User: The target is PurS, a subunit of phosphoribosylformylglycinamidine synthase from a Candidatus Woesearchaeota archaeon: MPAKTVEMIVSLKVPDTTAITALQTLQKIGFSKIRNVGRYDYYKFSIEGNEEKFRSQICKADILVNANKHAYTFSIPRENNIKILVKNINDDGSIILATLKNRLGFKNIEKIEKGTLWSLTIEADEKEAGKIADKAAKELLVNENYQEYKILGD

The starting design is an 87-residue minibinder: NEEAKKLFDQVSNALFDALEEGISRSSLLEKIEELLEEFEDSDDDEEKLVKFFLKALQKELRKTGDDPEEVEKVFLRENFKFRQQIQ

This is the structural model for those sequences.
Amino acid sequence: MPAKTVEMIVSLKVPDTTAITALQTLQKIGFSKIRNVGRYDYYKFSIEGNEEKFRSQICKADILVNANKHAYTFSIPRENNIKILVKNINDDGSIILATLKNRLGFKNIEKIEKGTLWSLTIEADEKEAGKIADKAAKELLVNENYQEYKILGD
Amino acid sequence: NEEAKKLFDQVSNALFDALEEGISRSSLLEKIEELLEEFEDSDDDEEKLVKFFLKALQKELRKTGDDPEEVEKVFLRENFKFRQQIQ
């Protein structure tokens, strides 16, 4: 039977200084049309069983979501932002998977994909915004020696 | 870790202050070389990380022309990238 998928993104409840610094740096190095930067931890789970039950349980896993510091959602926003998913090539999520299965009892997870989701607000039409996002990823947000990326929804 | 971050911030801030004072690309490269010599024999994990940053910055600055704006852009870019790599 095909595995089901659940996506979860996690962010800070307070202003994210890494995202603020990324915005400032991008603007200083020439990306003047980028008006805002958001940053999220990204997780995609391949699971057996009920998706809604899994969502209610996985958001309580302290290694992924600290209730005091983090907000989470299972819906990646689709509004007027470009989303860039950055993944470390040598980090396949196996350590987190083992912890979730062996210590926290999530035995129904088959695979995990993890990364950083960057959200860019760009003051340009959709086609030009995509080009600006691709350049920003290559120039600052992604180290191509250790990371890969894709722009979501393209 | 916090100790590596503090050492990195100290070195990075010193280099940025020099840039704000108008240091040339060649003088900045000389200062980087002096810092690398200070850390040459270090086995300290924090100093090794800073050495890695300085070598990466040196490599990128050698590819850059002497335009002060371009030198600053290279510094800002490498500083951010390295900070993301170390946490």

Where is the site?

Reply: On the target, it spans helical residues T18, T21, A22, T25, K28, I29 and K138 to L141, strand residues R39, N88, W118 and Q147, and a loop from V142 to Y146. All structures and outcomes here are computed predictions, not measurements.

User: Does R77Y, in the binder's fourth helix, improve the fit with the target?

Reply: No, predicted binding worsens. The swap trades a flexible, positive side chain for an aromatic ring. Neither the starting design nor the variant can be placed reliably on the target, so contacts cannot explain the drop.

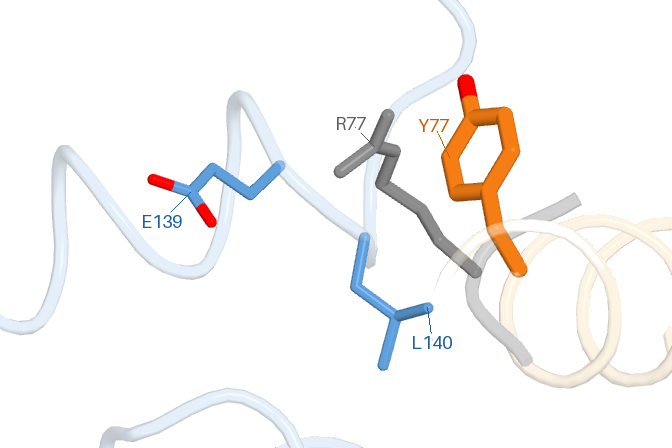
R77Y with target E139 and L140, showing the old side chain in gray, the new one in orange and target residues in blue. Here and below, any dashes link polar atoms that lie close in one sampled model; the discussion ignores those that don't recur across predictions.

User: Is F80G, on the same helix, predicted to strengthen or weaken binding?

Reply: It is predicted to weaken it. Glycine removes the side chain and tends to destabilize helices, but the pose is too uncertain to say whether either matters here.

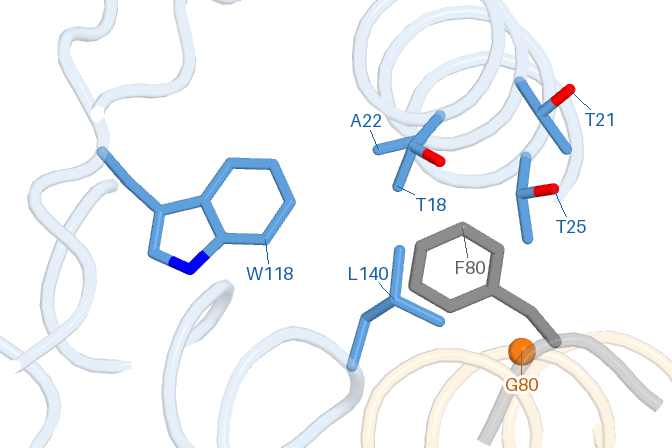
F80G with target T18, T21, A22, T25, W118 and L140.

User: Should F80M be avoided?

Reply: Yes, modelled binding drops. Methionine stays hydrophobic but replaces a flat ring with a flexible chain. Again, no dependable binding arrangement emerges.

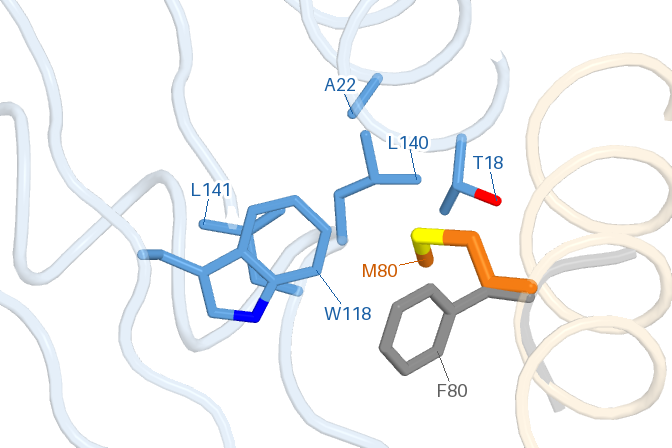
F80M, with the old binder laid onto the new pose, beside target T18, A22, W118, L140 and L141.

User: What is the expected outcome of F80L?

Reply: Probably diminished binding, with the pose still unresolved. Glycine, methionine and leucine all fall short of phenylalanine, which suggests that the ring's size or shape matters beyond being hydrophobic.

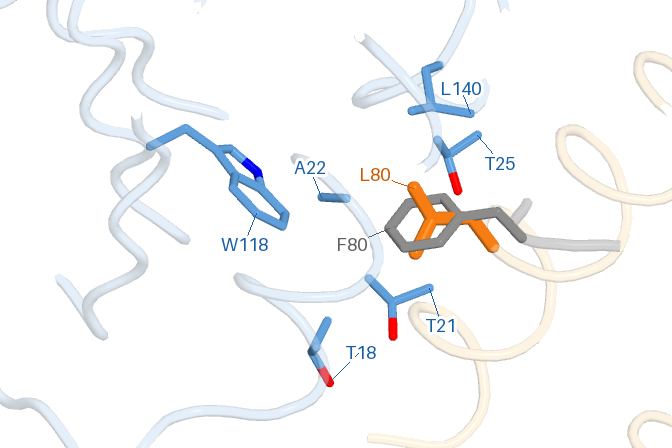
F80L with target T18, T21, A22, T25, W118 and L140.

User: Does F80R+Q84H make the interface more complementary?

Reply: No, computed binding is worse. A positive charge replaces the ring, and histidine replaces glutamine one turn along. There are no trustworthy contacts to interpret, and the two effects cannot be separated.

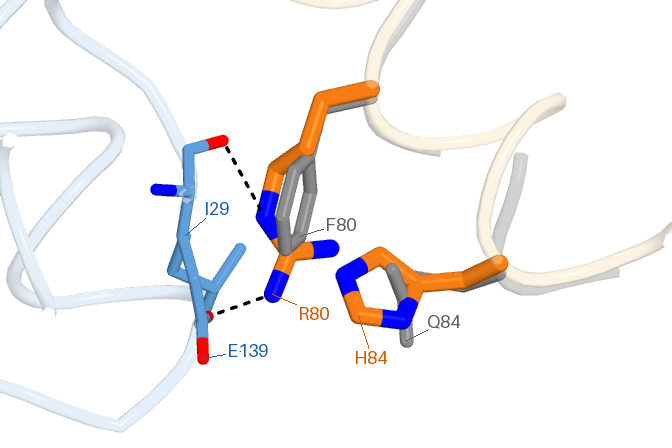
F80R+Q84H, with the old binder laid onto the new pose, beside target I29 and E139.

User: Is L76Y expected to strengthen or weaken binding?

Reply: Neither; predicted binding stays about the same. The larger, aromatic side chain in the fourth helix leaves the binder's placement unsettled. The starting sequence remains the best design so far.

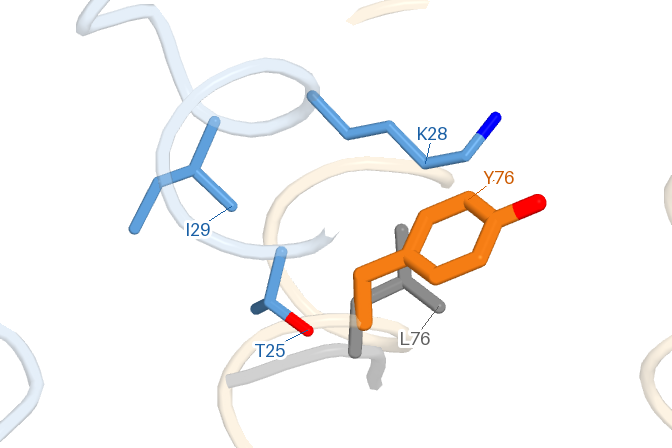
L76Y with target T25, K28 and I29.

User: Is K81I a swap to avoid?

Reply: Yes, predicted binding falls. This fourth-helix position loses its charge and reach for a branched hydrocarbon, though without a credible pose no particular contact can be blamed.

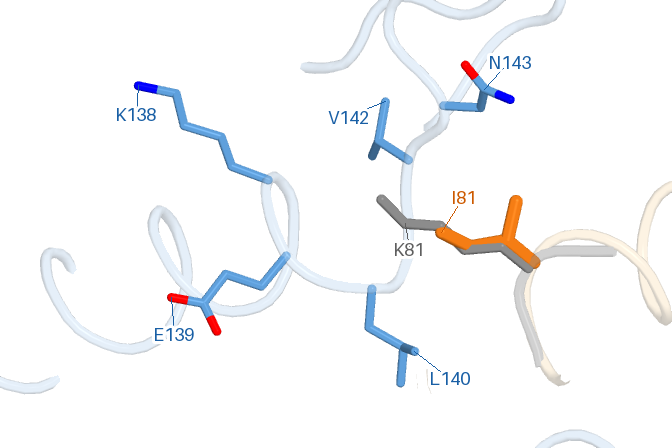
K81I with target K138, E139, L140, V142 and N143.

User: What should I expect from L49F+Q84N?

Reply: A large gain in predicted binding, and the binder now takes a defined position. N84, a shorter amide in the fourth helix, rests against target W118, while F49 in the third helix makes no consistent target contact. Since the swaps arrive together, neither gets sole credit. Both carry forward in the best design so far.

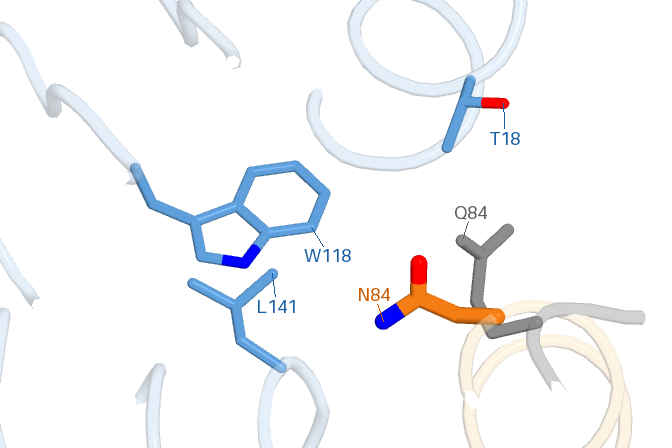
Q84N with target T18, W118 and L141.

User: Does adding K81I+F82M improve the fit?

Reply: No, modelled binding becomes far worse. Beforehand, binder K81 hydrogen-bonds to the backbone of target K138 and E139 and lies against L140, V142 and N143, while binder F82 just grazes N143. Afterward, the defined pose is gone. Isoleucine's side chain cannot donate hydrogen bonds, a plausible cause that agrees with the earlier K81I round, but F82M may contribute. Neither swap is kept.

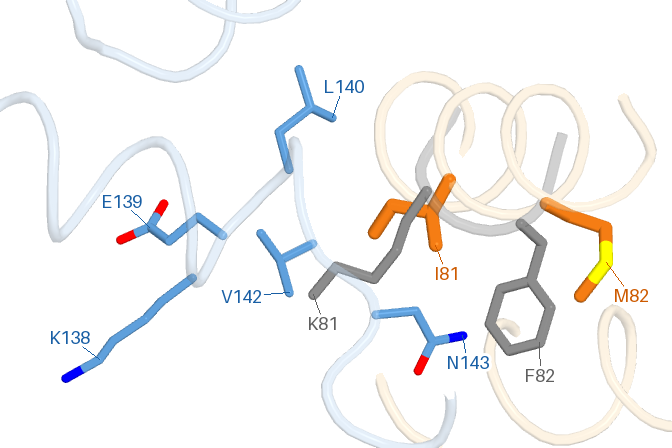
K81I+F82M with target K138, E139, L140, V142 and N143.

User: Is F52V, in the third helix, predicted to strengthen or weaken binding?

Reply: It is predicted to strengthen it. F52 contacts target Y146, whereas the smaller valine meets both N145 and Y146. Elsewhere, binder K81 gains packing with target E139, binder F82 settles against Y146, and binder Q85 hydrogen-bonds to Q147. In exchange, K81 loses its hydrogen bond to the E139 backbone and its contact with V142, and binder N84 leaves W118. Less bulk may let the target loop seat better against the two helices. V52 joins the best design so far.

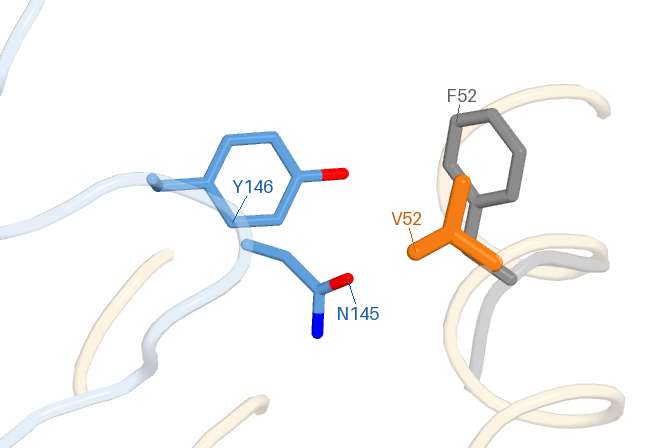
F52V with target N145 and Y146.

User: Should Q85Y be avoided?

Reply: No, it boosts predicted binding. Near the end of the fourth helix, Q85 touches target Y146 and Q147 and hydrogen-bonds to the latter. Tyrosine gives up that bond, keeps both neighbors and also reaches target N88. Its broad ring seems to offer more than the hydrogen bond does, and the swap is kept.

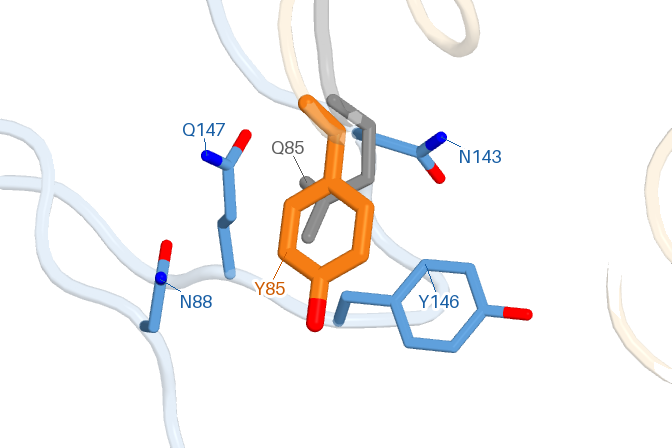
Q85Y with target N88, N143, Y146 and Q147.

User: What is the expected outcome of F16K+A56S?

Reply: Probably unchanged binding. Position 16, in the binder's first helix, has no persistent target contact as either residue. Position 56, in the third, only brushes target N145 before and after. Binder K81's backbone loses a hydrogen bond to target N143, with no evident net cost. The pair is not retained.

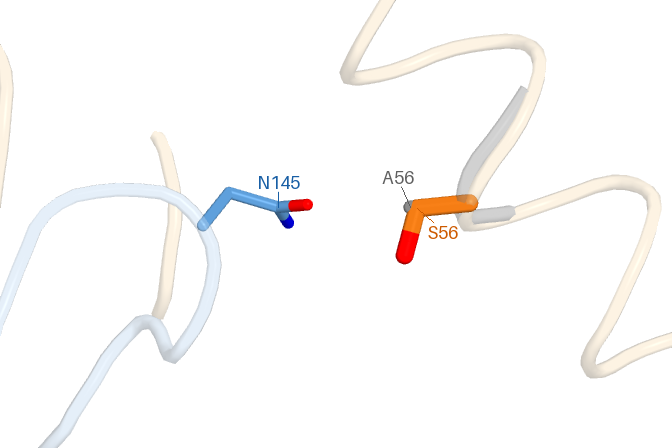
A56S, from the F16K+A56S pair, with target N145.

User: Does A56S alone improve complementarity?

Reply: No, computed binding is about the same. Serine, like alanine, only skims target N145, so its hydroxyl apparently finds no useful partner. The best design so far keeps alanine.

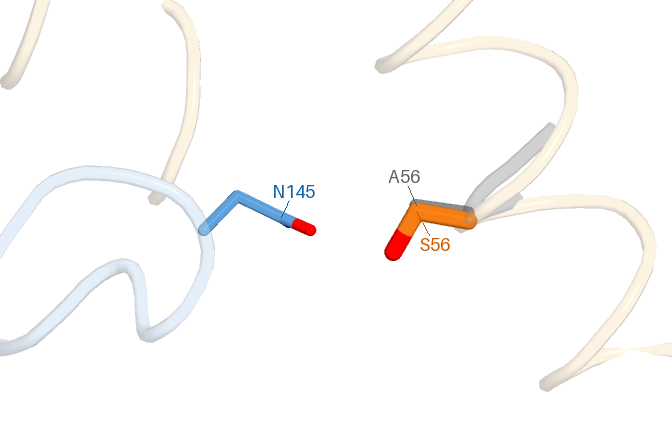
A56S with target N145.

User: Would F75L strengthen or weaken predicted binding?

Reply: Neither; the prediction hardly moves. Although this position is in the fourth helix, neither hydrophobic side chain steadily engages the target. Binder R77 loses its contact with target I29 without a clear penalty. F75 stays.

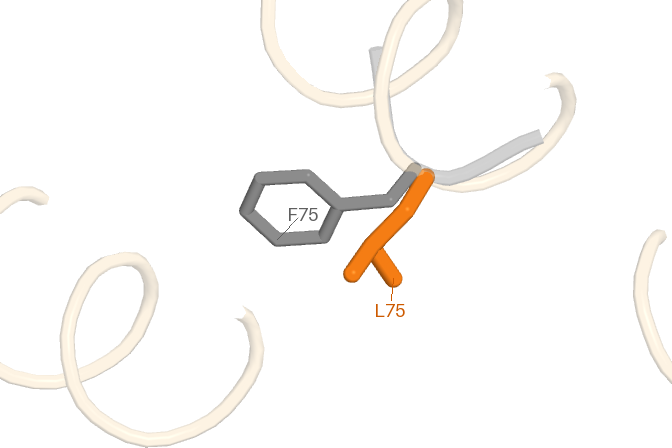
F75L, with no target residue close enough to be drawn.

User: Should F82L be avoided?

Reply: Yes, predicted binding drops sharply. F82 lies against target N143 and Y146, while leucine holds no stable target contact. The loss spreads to the third helix: binder F49 parts from Y146, and V52 from both N145 and Y146. The ring therefore appears to support a cluster around the target loop that the shorter leucine cannot maintain.

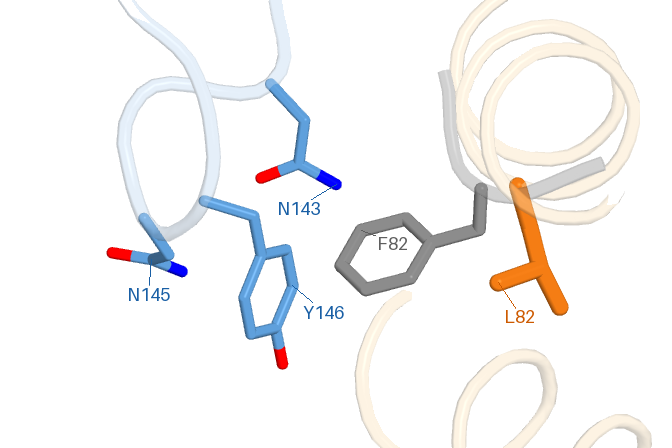
F82L with target N143, N145 and Y146.

User: Which design is best overall?

Reply: The one carrying L49F+F52V+Q84N+Q85Y, with a confidently modelled interface and far better predicted binding than the start: NEEAKKLFDQVSNALFDALEEGISRSSLLEKIEELLEEFEDSDDDEEKFVKVFLKALQKELRKTGDDPEEVEKVFLRENFKFRNYIQ

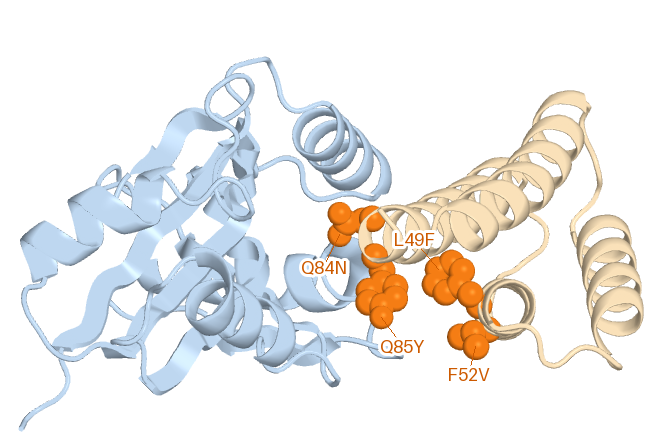
The whole final complex, with the target in pale blue, the binder in pale orange and side chains that differ from the start as orange spheres.

User: What does this target want from a binder?

Reply: The predictions favor hydrophobic and aromatic packing around target Y146, supplied by binder F49, V52, F82 and Y85. Size matters by position: compact valine beats phenylalanine at 52, whereas rings do better at 82 and 85. They also favor lysine at 81, which hydrogen-bonds to the backbone of target K138 and forms a salt bridge with E144.

Phenylalanine is preferred at 80, where it ends up against target T18, T21, A22 and L140, although its alternatives are compared only in uncertain poses. Binder K73, L76 and R77 extend the interface over target K28, I29 and L140, and binder Q87 hydrogen-bonds to T18.

The predictions argue against removing the rings at 80 or 82, or placing isoleucine at 81 or tyrosine at 77. The swaps at 16, 56 and 75, which have little or no target contact, bring no expected gain.